The target is a thioredoxin domain-containing protein from Alphaproteobacteria, and the sequence shown may be a single domain of it. The binder is a nanobody (VHH), modelled against a site formed mainly by helices and loops.

Target sequence: MYRLFAIVAASIALLGCQQPAASAQLNDTARDEVREIVRDYILENPEIIEEALIELQRRARAREMQAVYNAVAANSEAIFNDARDPRLGPDDAEVVIIEFMDYKCSYCRVAAAWVEDVREQYGDRVQIVFKEYPILGDDSIEAARAALAALRQGEEVYAAFHLAMVRSSGPLPSARIDQLATVSGVDVARMRTDMDDPAIMAHINQVHSLGRALNVTGTPFFIVDGTVIPGANEMALDEALAAALRG

Starting nanobody: EVQLVESGGGLVQPGGSLRLSCAASGFSLSDTPAIGWVRRAPGKGEELVAYIDPKYDITWYADSVKGRFTISADISKNTAYLQMNSLRVEDTAVYYCARNQAGGSSIRIYEYWGQGTLVTVSS

Modelled complex:
Amino acid sequence: MYRLFAIVAASIALLGCQQPAASAQLNDTARDEVREIVRDYILENPEIIEEALIELQRRARAREMQAVYNAVAANSEAIFNDARDPRLGPDDAEVVIIEFMDYKCSYCRVAAAWVEDVREQYGDRVQIVFKEYPILGDDSIEAARAALAALRQGEEVYAAFHLAMVRSSGPLPSARIDQLATVSGVDVARMRTDMDDPAIMAHINQVHSLGRALNVTGTPFFIVDGTVIPGANEMALDEALAAALRG
Amino acid sequence: EVQLVESGGGLVQPGGSLRLSCAASGFSLSDTPAIGWVRRAPGKGEELVAYIDPKYDITWYADSVKGRFTISADISKNTAYLQMNSLRVEDTAVYYCARNQAGGSSIRIYEYWGQGTLVTVSS
């Protein structure tokens, strides 16, 4: 009985020692056949490449959005507690809405209508914080400087002037900015003097640095009580605001 | 199913003109916030060139093309157009039509890219 077990054990050991080499040799022809099957499948069904590219784009967007939320957490003081920022509504509001905006951005006109509707419907329950984010050239920069200078004359004067500029279609040359300031109750001479204060550009530059940290590549860009909403997406904005007001 | 089909690309000399078309199906151009043109030049990233939003009567152009390119839409044909005039070598790219549901100037919010049409500007 013991001699039969020794022969079987030796045979098993010899077979086990050859597994890696046999696997590699047996798989070479099968690998070529599998490559041909895969090639033919892709050529017969090329839409699977489109599906894979769409999924890669979805994954890249998800990673990018997570990075934005991490940056919001890391920059919370600069986002929510900058005393230089224009604010409409009380500091003890239930919900704070942050908007990065540019006066030459046409969708910021759509966003302004949404903000006005929110302020009318919810009153003191919401506070709007504007980040003056000029990214559309020299007219945008001048309009942002003018708005922040006008803020020194009062929040209600700022609000009227802000709305007048964001609703304005077309270019915002200096004469147009002054005209809109006048009809909004701004003292234009004072505004133009205050626009030369380096503190105003220092504020705008810090908003630009914050926008880069948050990857704000376009306007409008909203943060609704910690929820990030790029663009004038009124459905997403309404949903985020409703959720924030419940909580 | 949503589809965007670009056409009208080709080879043109500097100073020339081309008109690109974007035929939409599976949705109406009157229902989406914007339709836009994105270009990808050799060895460069993506650039949002222009968009139109018929719902809000908005048009927009990148500074690189402003005054030379005109975007338009024909709702009855469900087709957007990019008229490209005074073309430069730097305008050489694959041009894509894209849909935006969110409204805004960020390329990140554009979805449903078409197949692209090649524009080559060369002497």

Residues are numbered sequentially along each chain, without an antibody numbering scheme. All structures and binding effects described here come from computational prediction, and none has been measured in a laboratory.

At the start, binder P33 in CDR1 and Y51, D53 and I58 in CDR2 gather around target Y107. In CDR3, A102 and G103 hydrogen-bond to the target backbone around A232, while S106 and R108 reach target T217 and E64, respectively.

Round 1 tries Y51E in CDR2, and predicted binding is weaker. Binder Y51 lies against target Y107, whereas the glutamate variant has no reliable placement on the target. A charged carboxylate is probably a poor substitute for a ring beside this aromatic residue.

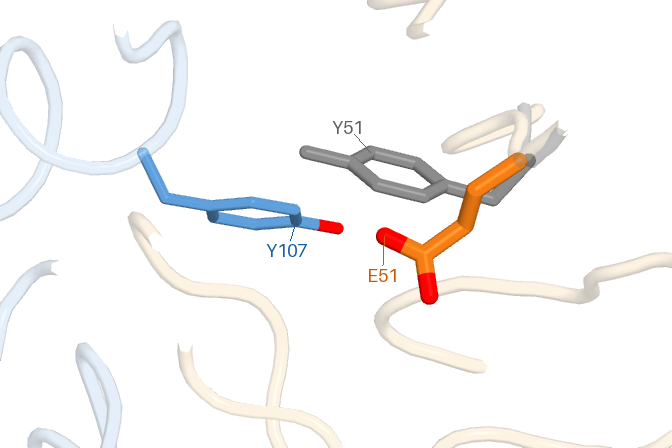
Y51E is shown beside target Y107 with the variant laid onto the earlier pose, the old side chain in gray, the new in orange and the target in blue. Here and below, any dashes link polar atoms that lie close in one sampled model; some don't hold up in repeat predictions, and the text doesn't count them.

In round 2, A34V/G103M/G104L comes out behind in the prediction. Beforehand, binder G103 pairs with the backbone of target A232, and binder A34 and G104 graze target Y107. The variant's binding mode is uncertain. All three changes add bulk, which suggests crowding, but their effects cannot be separated.

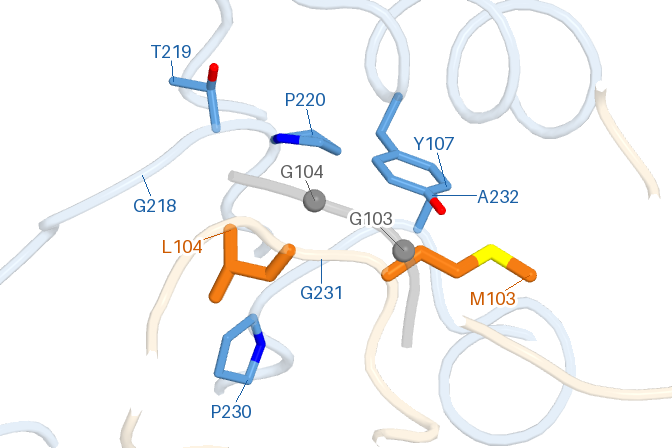
G103M and G104L are shown with target Y107, G218–P220 and P230–A232.

Round 3 makes E111Q in CDR3, which is computed to be unfavorable. Binder E111 only brushes target R61, yet the glutamine variant cannot be placed with confidence. The negative charge may attract the arginine even without close contact.

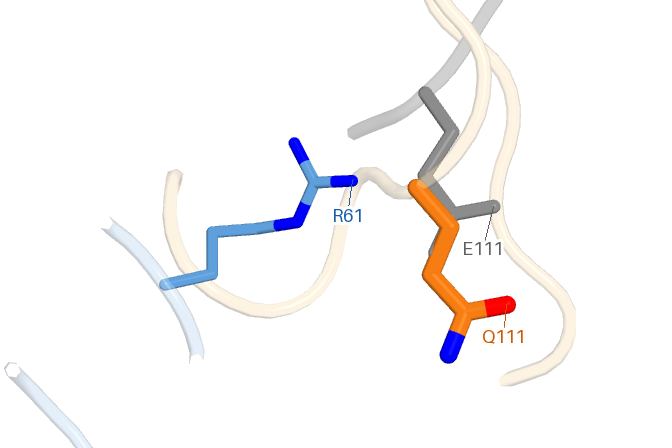
E111Q is shown next to target R61.

With R108K in round 4, predicted binding is about the same. The CDR3 lysine keeps the salt bridge to target E64 and adds a backbone hydrogen bond to target R61, while binder A102 gains packing against target N233. Either positive side chain appears to serve, and the starting design remains the running best.

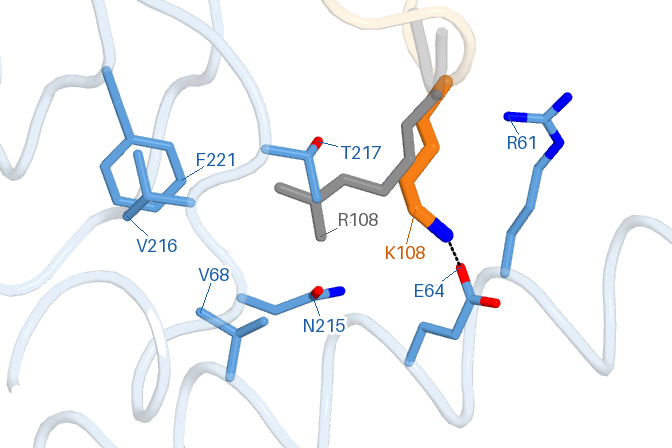
R108K is shown among target residues including R61, E64 and T217.

Round 5 combines Y56L/G104K/S105L and comes out behind in the prediction. In the running best, binder Y56 rests on target V110, and binder G104 and S105 skim the target loop at T219. No dependable complex emerges for the variant. Losing the CDR2 ring or enlarging the CDR3 residues could each be responsible.

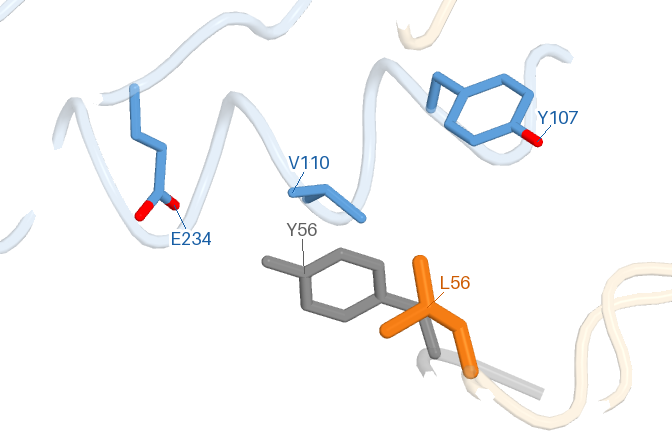
Y56L is shown with target Y107, V110 and E234.

Round 6 introduces P33Y in CDR1, and predicted binding is stronger. The proline offers a backbone hydrogen bond to target Y107. The tyrosine instead packs against that residue and hydrogen-bonds to the backbone of target A232 and E234, so its ring and hydroxyl plausibly bridge two parts of the site. Binder A34 also gains packing and a backbone hydrogen bond with target Y107, and binder Y56 gains a backbone hydrogen bond to target R109. P33Y is carried forward.

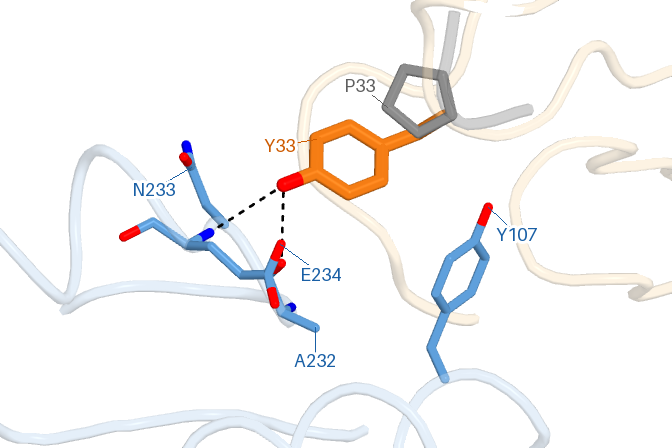
P33Y is shown with target Y107 and A232–E234.

In round 7, G103Y/G104W/I109T is computed to be highly unfavorable. Binder G103 bonds to the backbone of target A232, G104 sits near target Y107, T219, P220 and G231, and I109 lightly touches target P230. The variant has no well-defined pose. Large rings probably do not fit where the glycines lie, although the threonine may also contribute.

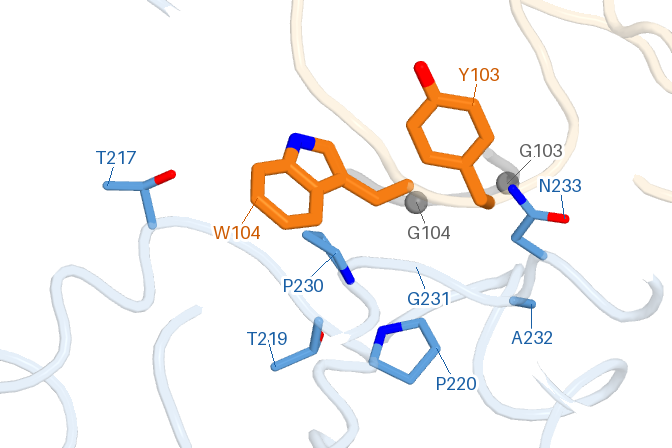
G103Y and G104W are shown with target T217, T219, P220 and P230–N233.

Round 8 tests S30G/A102E/S105N, which comes out ahead in the prediction. In CDR3, E102 retains the backbone bonds to target A232 and N233 and adds a hydrogen bond to N233. Binder N105 keeps the serine's bonds to the backbone of target T219, adds another to that threonine and packs against target G218. Position 30 in CDR1 makes no consistent contact before or after. The longer polar side chains may explain the gain, but no change is isolated, and all three enter the running best.

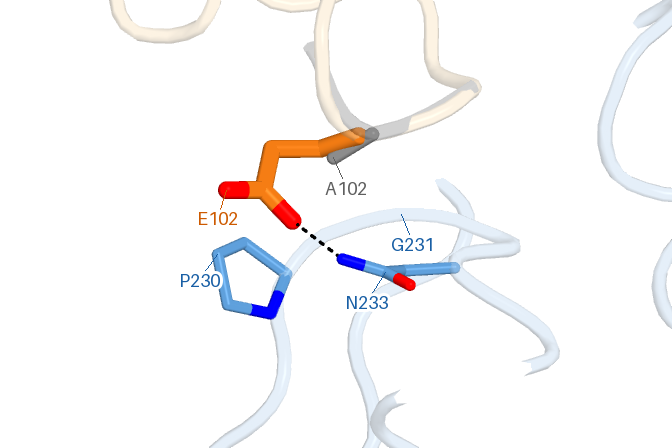
A102E is shown with target P230, G231 and N233.

Round 9 makes E102N, and predicted binding is weaker. The asparagine keeps the backbone bond to target A232 but trades the hydrogen bonds with target N233 for packing. Binder Y33 also loses its contacts with target Y107, A232 and E234, suggesting that the shorter, neutral side chain unsettles CDR1 as well.

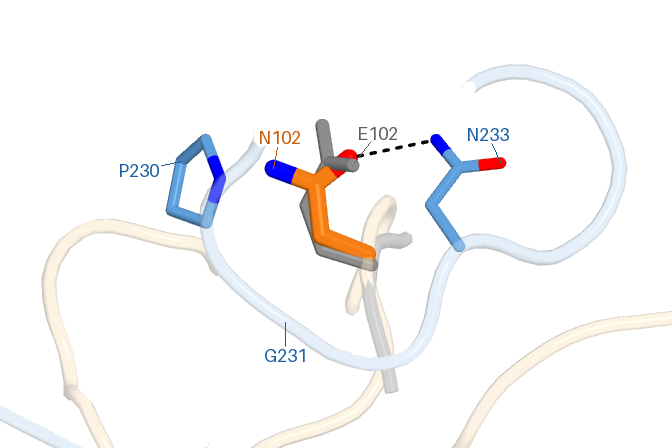
E102N is shown with target P230, G231 and N233.

E102Y, in round 10, comes out far behind in the prediction. The glutamate is bonded to target A232 and N233, while the tyrosine variant finds no convincing position. A bulky ring may prevent the close approach that backbone pairing requires.

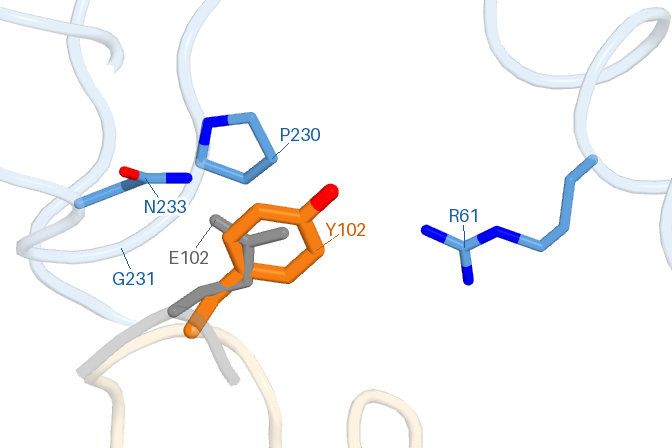
E102Y is shown with target R61, P230, G231 and N233.

Round 11 applies D53L/Y56H/S106L, and predicted binding is much weaker. Binder D53 hydrogen-bonds to target Y107, binder Y56 contacts target R109, V110 and E234, and binder S106 hydrogen-bonds to target T217. The variant's interface is unresolved. Leucine side chains cannot form hydrogen bonds, a likely cost, though no single change can be blamed.

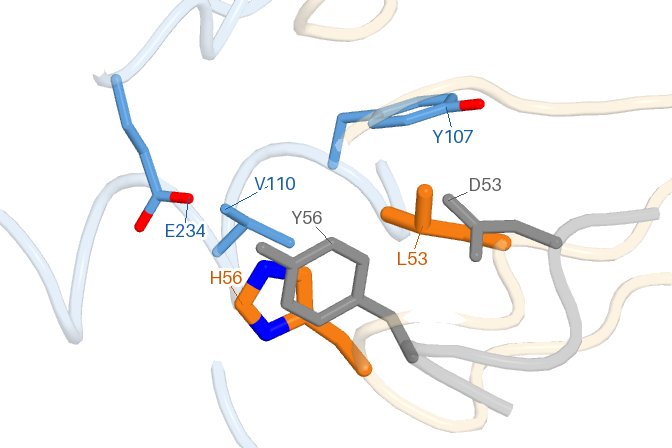
Y56H and D53L are shown with target Y107, V110 and E234.

In round 12, Y51F is computed to be unfavorable. Phenylalanine still packs against target Y107, but binder E102 loses a hydrogen bond to target N233. Together with Y51E, this suggests that both ring and hydroxyl matter, although the local contacts do not explain the hydroxyl's role.

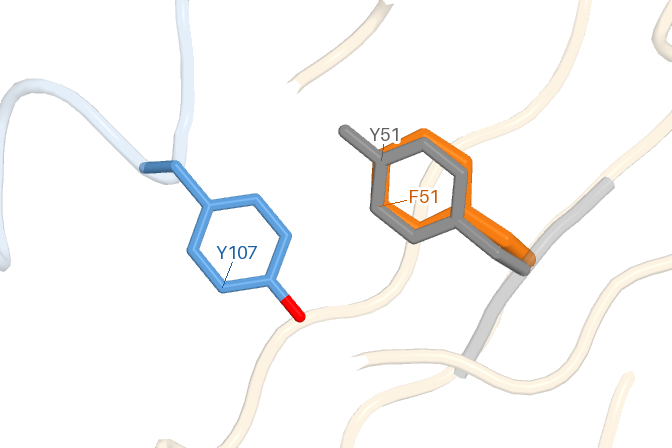
Y51F is shown beside target Y107.

Round 13 joins A34L/E102L/G104V and comes out far behind in the prediction. Binder A34 engages target Y107, E102 bonds to target A232 and N233, and G104 lies close to target T219 and P220. No trustworthy pose remains after the changes. Crowding at the small residues and loss of the carboxylate are both possible causes.

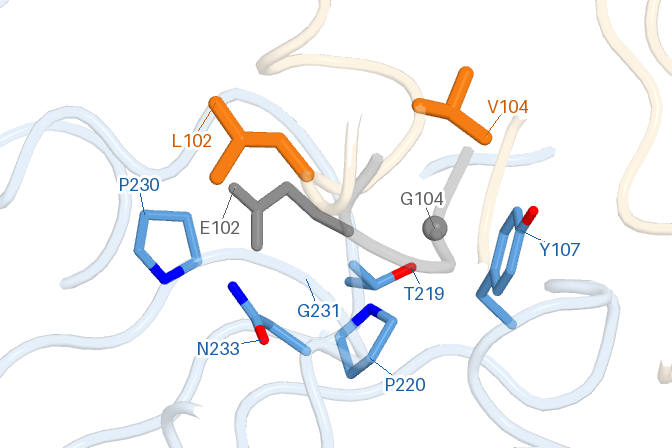
E102L and G104V are shown with target Y107, T219, P220, P230, G231 and N233.

With S106P in CDR3, round 14 gives much weaker predicted binding. The serine's hydrogen bond to target T217 gives way to glancing contact with target T217 and G218. Binder A34 also loses its hold on target Y107, and binder E102 its backbone bond to target N233. Proline lacks a hydroxyl and restricts the backbone, so it may distort the loop.

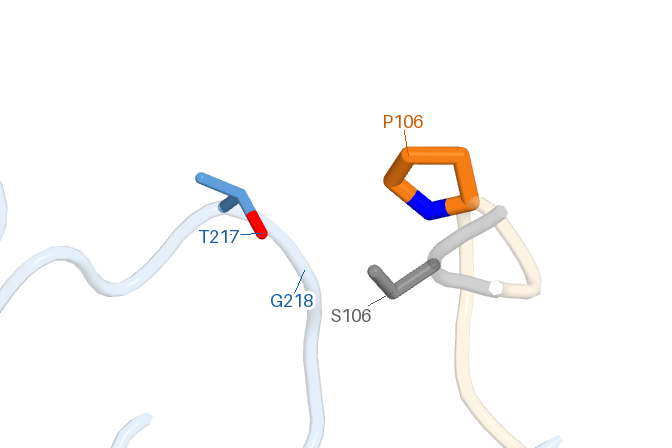
Binder S106P is shown with target T217 and G218.

Round 15 tries I109A in CDR3, and predicted binding is much stronger. The isoleucine only grazes target P230, and the alanine makes no lasting contact. However, binder E102 now packs against target P230 and binder N105 against target C105, although E102 gives up its side-chain hydrogen bond to target N233. Removing bulk seems to let the neighboring residues settle closer. I109A joins the running best.

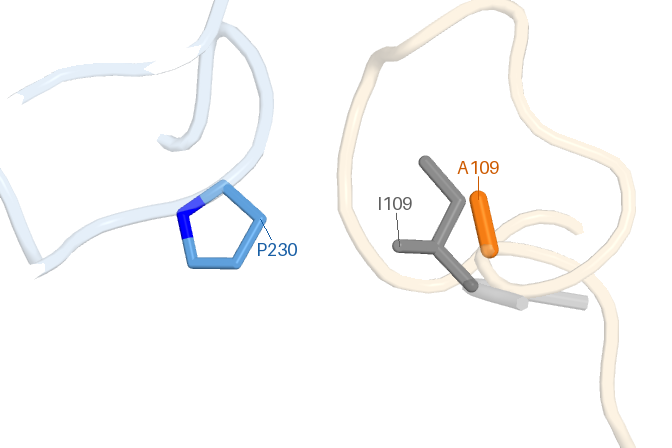
I109A is shown near target P230.

In round 16, Y33M comes out behind in the prediction. The tyrosine packs against target Y107 and bonds to the backbone of target A232, whereas methionine holds no stable contact. Binder A34 loses its backbone bond to target Y107, and binder N105 its packing against target C105. A flexible hydrophobic chain apparently cannot replace the ring and hydroxyl.

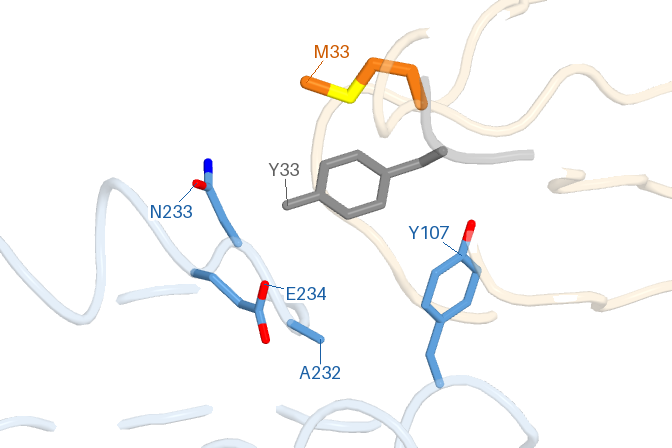
Y33M is shown with target Y107 and A232–E234.

Round 17 tests A34V/I58F/E111D, which is computed to be highly unfavorable. Binder A34 sits against target Y107, binder I58 against target S106 and Y107, and binder E111 forms a salt bridge with target R61. The variant cannot be positioned reliably. Larger residues may crowd the target tyrosine, and aspartate may be too short for the salt bridge, but neither idea is tested alone.

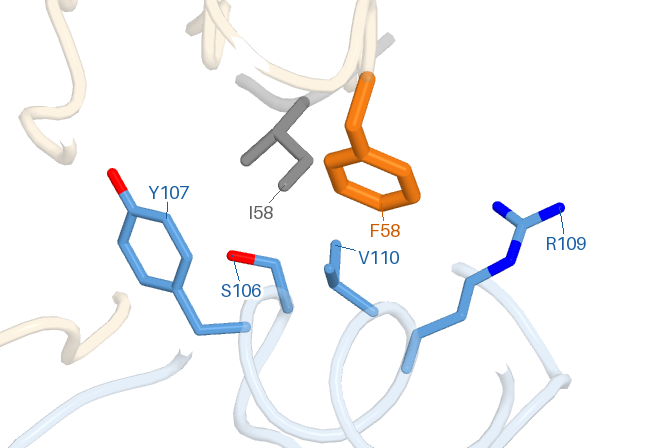
I58F is shown with target S106, Y107, R109 and V110.

The best design overall is that of round 15, carrying S30G/P33Y/A102E/S105N/I109A. It comes out far ahead of the start in the prediction, with a confidently modelled interface.

Final nanobody: EVQLVESGGGLVQPGGSLRLSCAASGFSLGDTYAIGWVRRAPGKGEELVAYIDPKYDITWYADSVKGRFTISADISKNTAYLQMNSLRVEDTAVYYCARNQEGGNSIRAYEYWGQGTLVTVSS

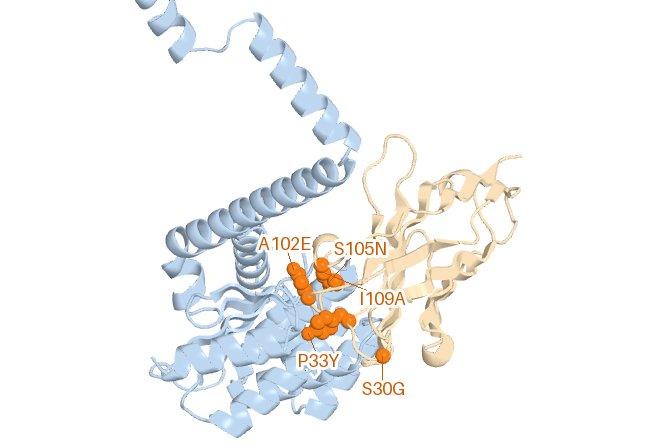
The whole final complex shows the target in pale blue and the binder in pale orange, with side chains that differ from the start as orange spheres.

The predictions favor a binder that surrounds target Y107 while pairing CDR3 with the target backbone at T219, A232 and N233. Around the target tyrosine, single changes support tyrosine at binder positions 33 and 51. The small A34, polar D53, aromatic Y56 and aliphatic I58 complete this side of the binder, though they are only varied in combinations.

In CDR3, the predictions favor glutamate at 102, serine at 106 facing target T217, a small residue at 109 and glutamate at 111 opposite target R61. Asparagine at 105 fits against target T219, and arginine and lysine fare similarly at 108. Changes to avoid are proline at binder position 106, asparagine or tyrosine at 102 and loss of charge at 111. Binder G103 and G104 are probably best left as glycines, since every combination that enlarges either is computed to be unfavorable.